The target was a DUF1330 domain-containing protein from Betaproteobacteria.

Target sequence: MSAYLVALITVTNQEKFLEYATLSAATAERYGAKFVIRGRDIEVVEGEMPHSRVVILEFKDKNMAKVFFDSPEYAQAKEVRREACDFHAFIVEGVETVRFS

Starting binder sequence: DEDEKEERELDYLFDVFYAALEDFKEDGLPASTFESWVKKIIAKLSKNYSNPELIREFYKKLKEAIELLQ

In silico complex, binder last:
């Protein structure tokens, strides 16, 4: 069952965020992730959305998402991330698509 | 394959860098500052990509975007 790492990001340093994005994208591909939301054009339809970016990565399962997040390669990205943005993330399982009439 | 994988990564990174470019424009920062950052970051991390042609095309696309947004 696919799993999704959802990140809610507020960029605080653009130069460092570009560096983080480069490192994290390379790591995500290494661990079999797919970017399903690129997070560039948020339209708020109700309530407040204080974050400037939303990223959603799809993984084969929750274990692969955890392996990615705890990987040595991502640890390098985390170092840059500390000065780049405010970062909130969680992992959730998806569902099988079921058709209803 | 390895080239298709790198191309997908660079497509995502283009969207990220383009959004940052729009932020630079809104803040009134010169495009030359953005180009400097991109060159520095790409040079530092170029070992993540095995095909230098893809890096050159990525940078070319960004330079074209900079011209359009000025």
């Amino acid at each position: 069952m696919s799993a999704y790492l959802v990140a809610l990001i507020t960029v605080t340093n653009q130069e460092k965020f570009l560096e983080y994005a480069t490192l994290s994208a390379a790591t995500a591909e290494r661990y079999g992730a797919k970017f399903v939301i690129r997070g560039r054009d948020i339209e708020v339809v109700e309530g407040e959305m204080p974050h400037s970016r939303v990223v959603i990565l799809e993984f084969k399962d929750k274990n692969m998402a955890k392996v990615f997040f705890d990987s040595p390669e991502y640890a390098q990205a985390k170092e840059v991330r500390r000065e780049a943005c405010d970062f909130h993330a969680f992992i959730v399982e998806g569902v099988e698509t079921v058709r209803f009439s | 394959d390895e080239d298709e994988k790198e191309e997908r990564e660079l497509d995502y990174l283009f969207d990220v860098f383009y959004a940052a470019l729009e932020d630079f424009k809104e803040d009134g920062l010169p495009a030359s500052t953005f180009e400097s950052w991109v060159k520095k970051i790409i040079a530092k991390l170029s070992k993540n990509y095995s095909n230098p042609e893809l890096i050159r095309e990525f940078y070319k696309k960004l330079k074209e975007a900079i011209e359009l947004l000025q």

Every structure, and every gain, loss or tie in binding, was computed rather than measured.

The first mutant changed tyrosine 12 to histidine and phenylalanine 24 to valine in the binder's first helix. Binding-wise, it was predicted to be impaired against the reference (the best design so far, here the starting binder). Tyr12 had rested against target Ala25, Phe35 and Arg38, and Phe24 against Gln14. The mutant could not be placed reliably, and the cause remained unclear.

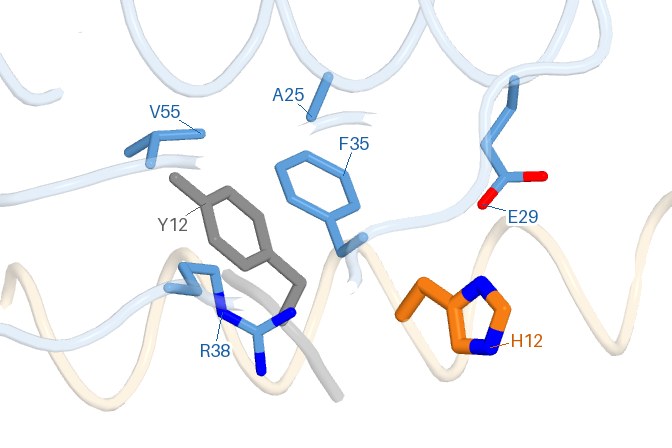
Tyrosine 12 to histidine near target Ala25, Phe35 and Arg38, with the old side chain gray, the new one orange and target residues blue. Throughout, dashed lines are the polar contacts of just the one model drawn; some don't hold up in repeat predictions, and the text doesn't count them.

Carrying glutamate 9 to valine in the first helix and tryptophan 37 to histidine in the second, the binder was predicted to roughly match the reference. Val9 removed a like-charge pairing with target Glu29 and touched Ala25 as well. His37 lost tryptophan's contact with target Gln14 but hydrogen-bonded to Glu15. Neither was kept.

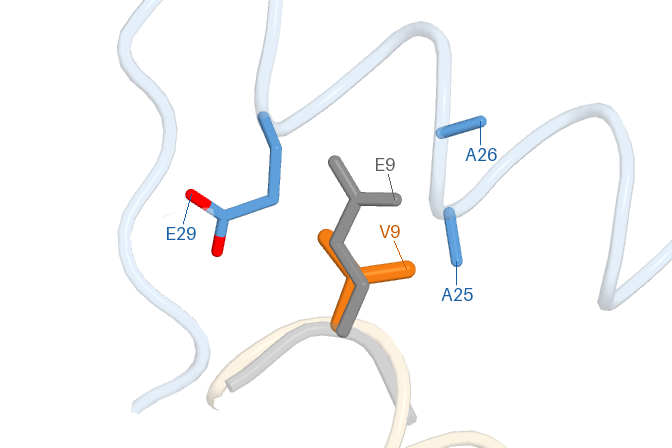
Glutamate 9 to valine near target Ala25, Ala26 and Glu29.

Aspartate 15 to threonine and tyrosine 18 to valine, applied to the first helix, yielded a looser binder in the prediction. Asp15 had formed salt bridges with target Arg38 and Arg40, which neutral threonine cannot do, while Tyr18 had only grazed Arg40. Lost charge pairing may have mattered, but no dependable complex emerged.

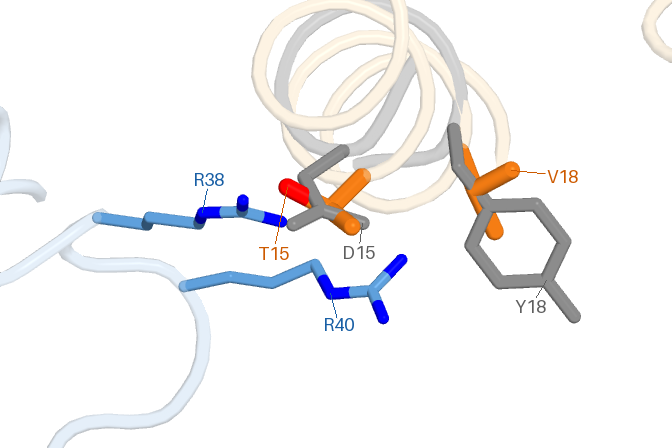
Aspartate 15 to threonine and tyrosine 18 to valine, overlaid on the reference pose near target Arg38 and Arg40.

Glutamate 9 to serine and valine 16 to tyrosine on the binder's first helix: predicted binding was down against the reference. Serine removed the charge beside target Glu29, as valine had without harm. Val16 had sat against target Ala21, where a large ring might not fit, though the pose was too uncertain to show this.

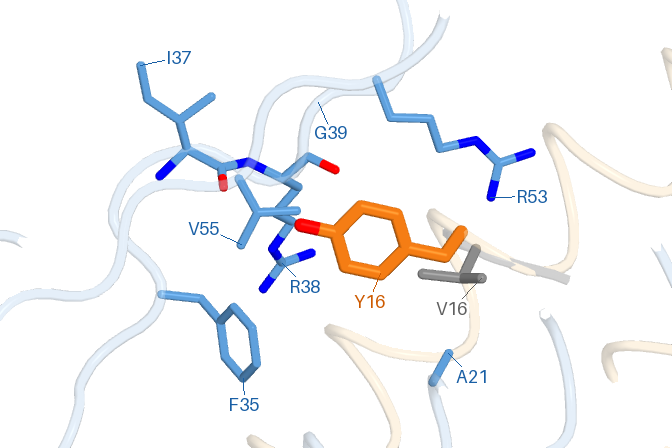
Valine 16 to tyrosine, overlaid on the reference pose near target Ala21, Phe35 and Arg38.

For binding, the mutant with valine 16 to leucine and phenylalanine 17 to tryptophan was predicted to be impaired. These first-helix neighbors had met target Ala21 and Leu18, respectively. Both stayed hydrophobic but grew, and no reliable pose was found, suggesting limited room against the target's helix.

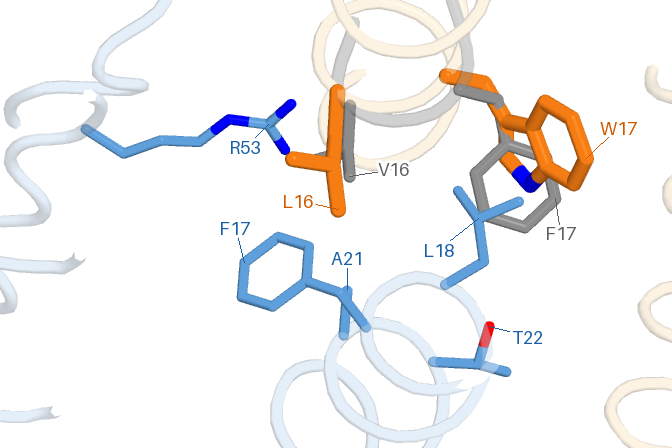
Valine 16 to leucine and phenylalanine 17 to tryptophan, overlaid on the reference pose near target Leu18, Ala21 and Thr22.

With leucine 13 to valine in the first helix and lysine 44 to leucine in the second, the computed interaction about equaled that of the reference. Val13 retained target Thr22 and Ala25 and exchanged Ala21 for Ala26. Leu44 still touched target Glu19, without lysine's salt bridge. Binder Glu9 gained a salt bridge to Arg30, while Asp15 lost its bridge to Arg38. Gains and losses apparently balanced, and the reference stood.

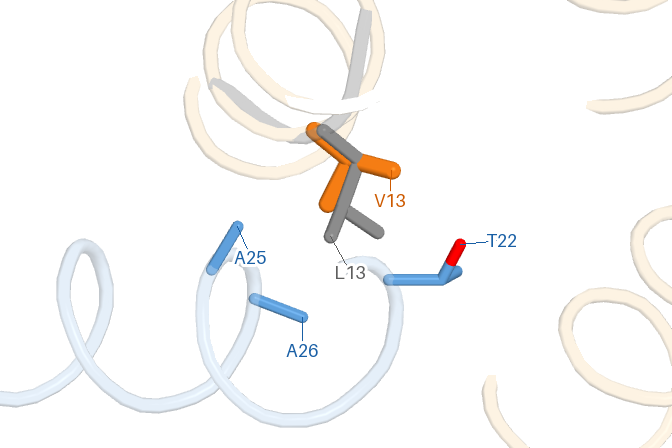
Leucine 13 to valine near target Thr22, Ala25 and Ala26, with the old binder overlaid on the new pose.

Aspartate 11 to tyrosine in the first helix and lysine 40 to histidine in the second gave a binder expected to hold more loosely. Asp11 had only brushed target Arg38, whereas Lys40 had paired with Glu15. Shorter, mostly uncharged histidine would be a poor replacement in that salt bridge, although the mutant's placement was unresolved.

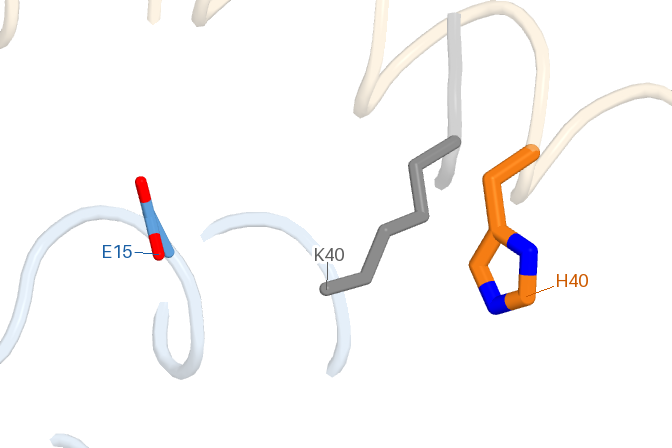
Lysine 40 to histidine near target Glu15.

Aspartate 15 to glutamine in the first helix and tyrosine 49 to methionine in a binder loop: modelled binding fell. Tyr49 had made only glancing contact with target Thr22. Glutamine, like threonine, removed the charge facing target Arg38 and Arg40, a plausible contributor, but there was no trustworthy pose to inspect.

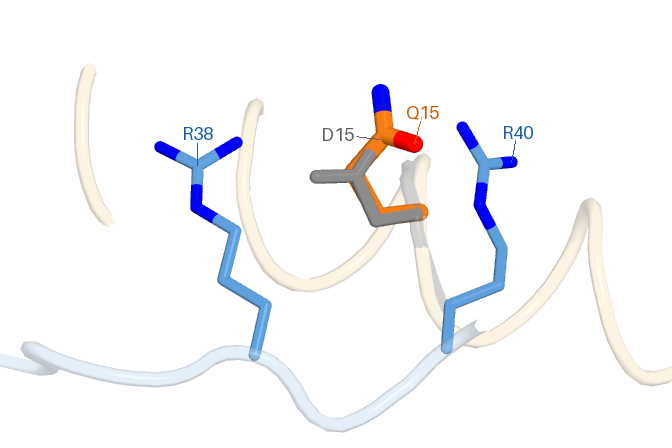
Aspartate 15 to glutamine, overlaid on the reference pose near target Arg38 and Arg40.

In binding terms, the mutant with leucine 13 to lysine and lysine 40 to tryptophan was predicted to be worse. The first substitution brought charge to a largely nonpolar patch at target Ala21, Thr22 and Ala25, and the second removed the partner of target Glu15. Either could explain the decline, and the complex was not reliably modelled.

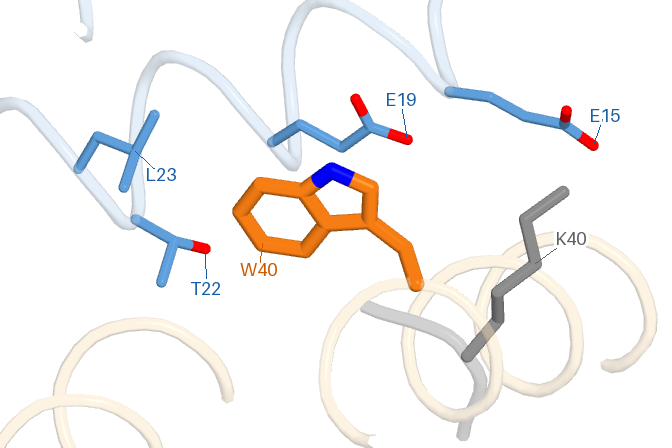
Lysine 40 to tryptophan near target Glu15, Glu19 and Thr22.

Carrying glutamate 9 to methionine and tyrosine 12 to aspartate, the binder had a weaker predicted interaction than the reference. No convincing pose emerged. Met9 removed one acid near target Glu29, but Asp12 introduced another nearby, where the ring had covered Ala25 and Phe35. That mostly nonpolar surface probably suited a carboxylate poorly.

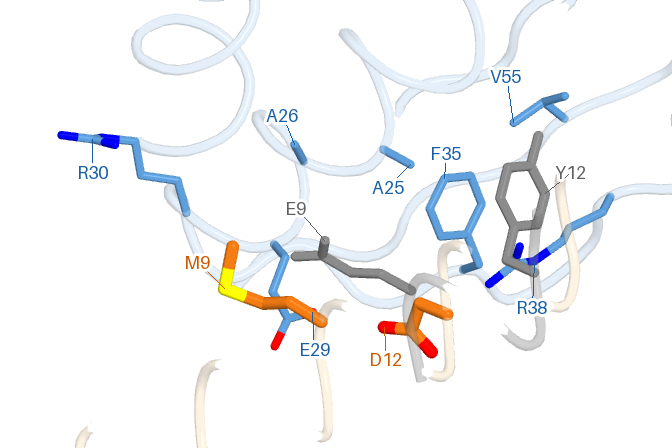
Tyrosine 12 to aspartate and glutamate 9 to methionine near target Ala25, Glu29 and Phe35.

Leucine 13 to valine and phenylalanine 17 to leucine, applied to the first helix, yielded a far tighter predicted binder. Val13 lay against target Thr22 and Ala26, leaving Ala21 and Ala25, while Leu17 kept Leu18 and added Thr22. Binder Glu9 gained a salt bridge to Arg30 and Tyr12 a hydrogen bond to the Ala33 backbone, while Asp15 lost its bridge to Arg38 and Leu45 its contact with Thr22.

The smaller side chains may have let the helices settle together better. Val13 had earlier been neutral alongside Leu44, which hinted at a role for Leu17 without isolating it. This mutant became the reference.

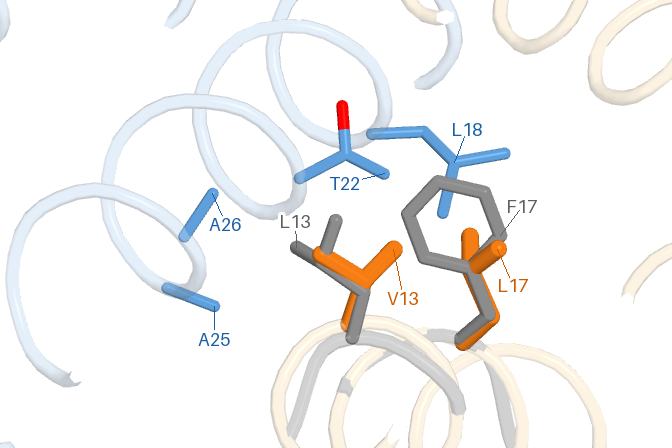
Leucine 13 to valine and phenylalanine 17 to leucine near target Leu18, Thr22 and Ala26, with the old binder overlaid on the new pose.

Tyrosine 12 to alanine and tryptophan 37 to tyrosine on the binder: predicted binding was up against the new reference. Ala12 touched only target Glu29, giving up Ala25, Phe35 and the hydrogen bond to Ala33. Tyr37 stayed against target Glu15 and Leu18 but lost Gln14 and a hydrogen bond to Glu15. The contacts did not explain the gain, though they showed that a ring at position 12 was dispensable here. Both substitutions were carried into the reference.

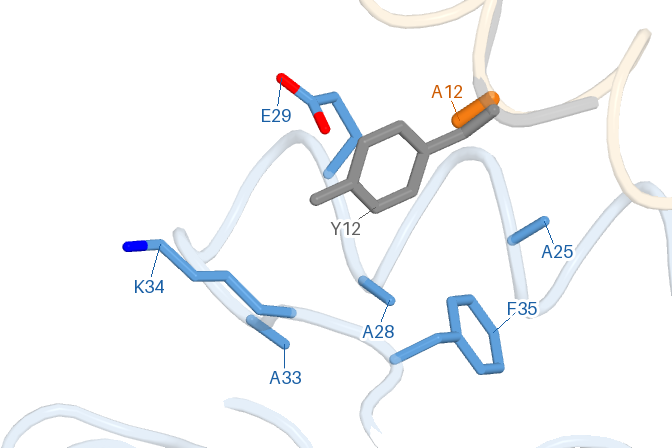
Tyrosine 12 to alanine near target Ala25, Glu29, Ala33 and Phe35.

Binding-wise, the mutant with aspartate 15 to glutamine and isoleucine 41 to arginine was predicted to be severely impaired. Asp15 by now only skimmed target Arg38, whereas Ile41, in the second helix, nestled against Leu18, Glu19 and Thr22. Putting a long, charged side chain in that spot seemed the likelier cause, though the pose was indeterminate.

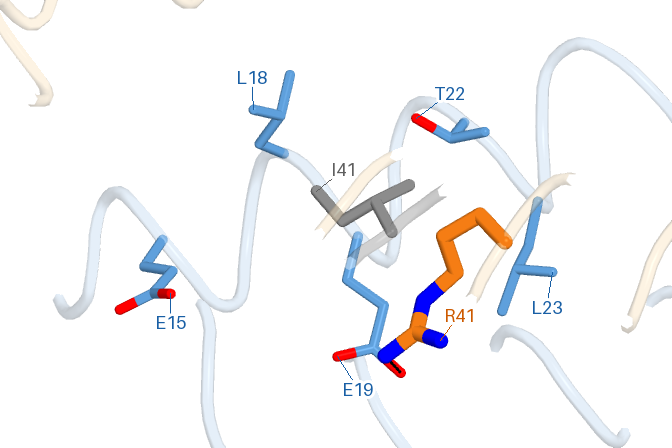
Isoleucine 41 to arginine near target Leu18, Glu19 and Thr22.

With glutamate 26 to proline and isoleucine 41 to aspartate, the computed interaction was far weaker than that of the reference. Proline removed a salt bridge to target Arg40 and could distort the first helix. Aspartate replaced a hydrophobic contact with a negative charge beside target Glu19. Both were plausible liabilities, and no credible complex was obtained.

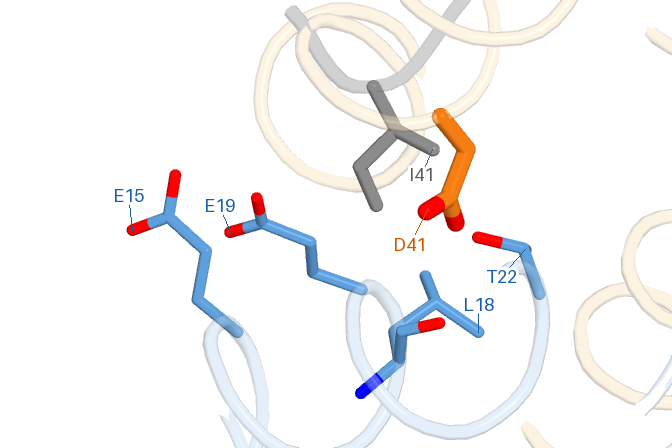
Isoleucine 41 to aspartate, overlaid on the reference pose near target Leu18, Glu19 and Thr22.

Glutamate 9 to arginine and alanine 12 to tyrosine, applied together, yielded a much looser binder by prediction. Arg9 paired with target Glu29 but faced the like charge of Arg30, formerly Glu9's partner. Tyr12 regained target Ala25, Phe35 and the Ala33 hydrogen bond. Elsewhere, binder Leu17 lost Thr22, Phe34 lost Leu18 and Glu26 lost its bridge to Arg40, so the local gains apparently came at the expense of the wider fit.

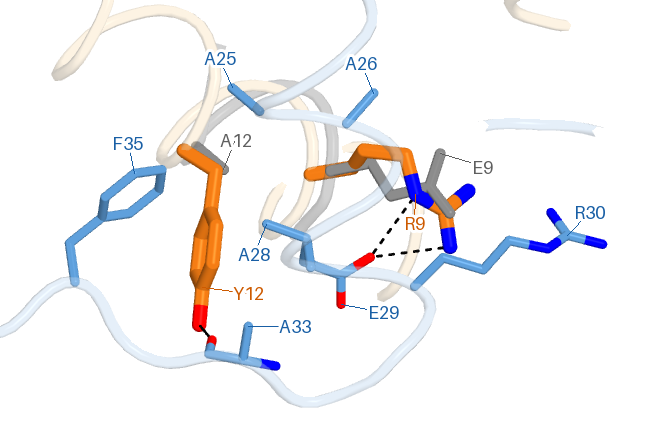
Alanine 12 to tyrosine and glutamate 9 to arginine near target Ala25, Glu29, Arg30 and Phe35.

Glutamate 9 to glutamine and tyrosine 49 to tryptophan on the binder: expected binding was down. Gln9 still touched target Glu29 but lost the Arg30 salt bridge, suggesting that the acid had become useful in this pose. The loop's Tyr49 had grazed target Ala26, and tryptophan found no lasting contact. Binder Asp23 also lost its backbone hydrogen bond to Arg40.

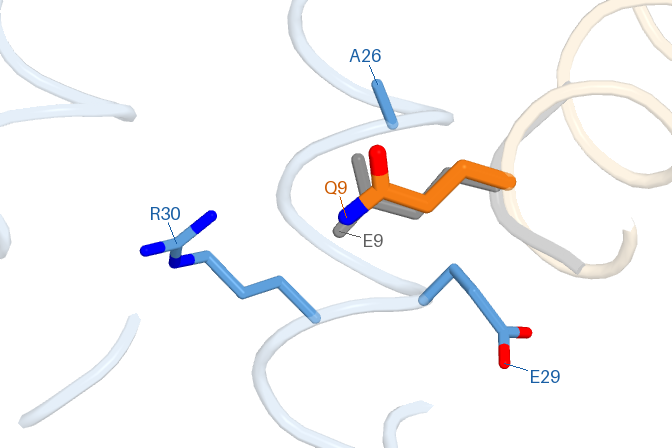
Glutamate 9 to glutamine near target Ala26, Glu29 and Arg30.

For binding, the mutant with leucine 17 to tyrosine and isoleucine 41 to leucine was predicted to be greatly impaired. Tyr17 left target Leu18 and scarcely reached Thr22, while Leu41 shifted from Leu18 and Glu19 toward Leu23, retaining Thr22. Binder Ala20 and Phe24 picked up Leu18, but Arg8 and Lys40 lost their salt bridges to Glu29 and Glu15. Shape, beyond hydrophobicity alone, appeared to matter here.

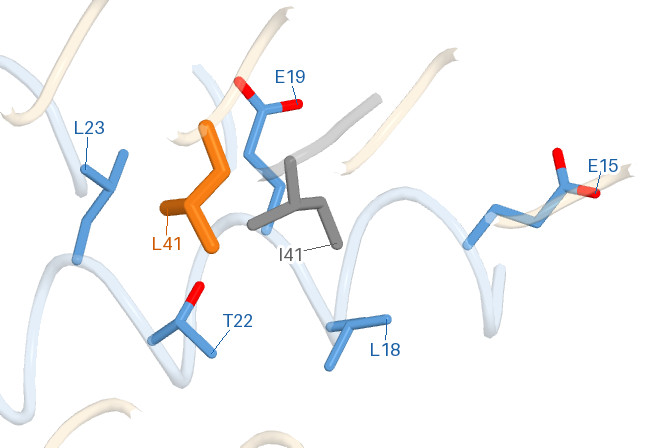
Isoleucine 41 to leucine near target Leu18, Glu19, Thr22 and Leu23.

Carrying aspartate 23 to alanine and isoleucine 41 to glycine, the binder was predicted to interact far more weakly than the reference. Asp23, in the first helix, had formed salt bridges with target Arg40 and Arg53. Alanine removed that charge, while glycine stripped away the side chain covering target Leu18 and could loosen the second helix. The pose was unreliable, and the two effects could not be separated.

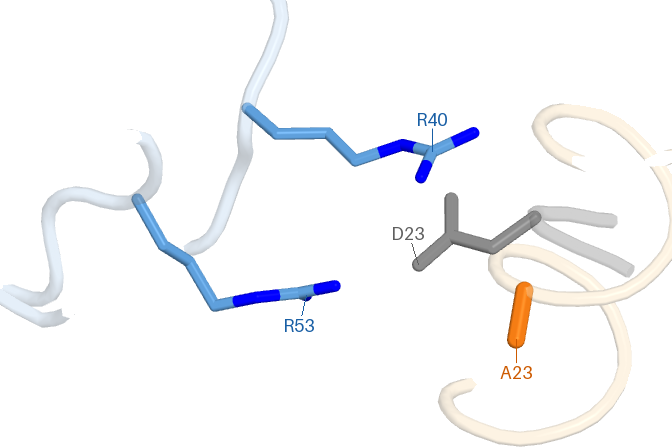
Aspartate 23 to alanine, overlaid on the reference pose near target Arg40 and Arg53.

The best design combined tyrosine 12 to alanine, leucine 13 to valine, phenylalanine 17 to leucine and tryptophan 37 to tyrosine. Its predicted binding was far better than the starting binder's, and its interface was modelled with confidence.

Final binder sequence: DEDEKEERELDAVFDVLYAALEDFKEDGLPASTFESYVKKIIAKLSKNYSNPELIREFYKKLKEAIELLQ

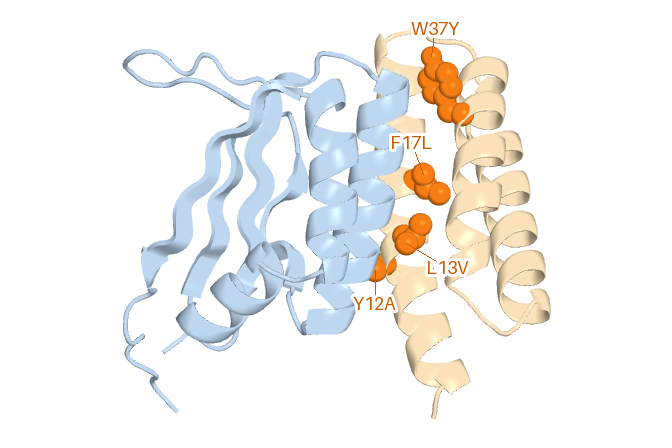
The final complex, with the target pale blue, the binder pale orange and side chains that differ from the start as orange spheres.

Because substitutions came in pairs, single-position preferences remained inferences. The predictions favored compact hydrophobic side chains against the target helix from Leu18 to Ala26: binder Val13, Val16, Leu17 and Ile41, with aromatic Phe34 and Tyr37 also covering Leu18 and a small Ala12 beside Glu29. Around this core they favored complementary charges, with binder Arg8, Lys40 and Lys44 facing target Glu29, Glu15 and Glu19, Glu9 facing Arg30, and Asp23, Glu26 and Asp27 around Arg40, Asp23 also reaching Arg53. They disfavored more bulk at binder positions 16 and 17, charge at 12 or 13, loss of the acid at 9 once it paired with Arg30, and above all replacing Ile41, even with leucine.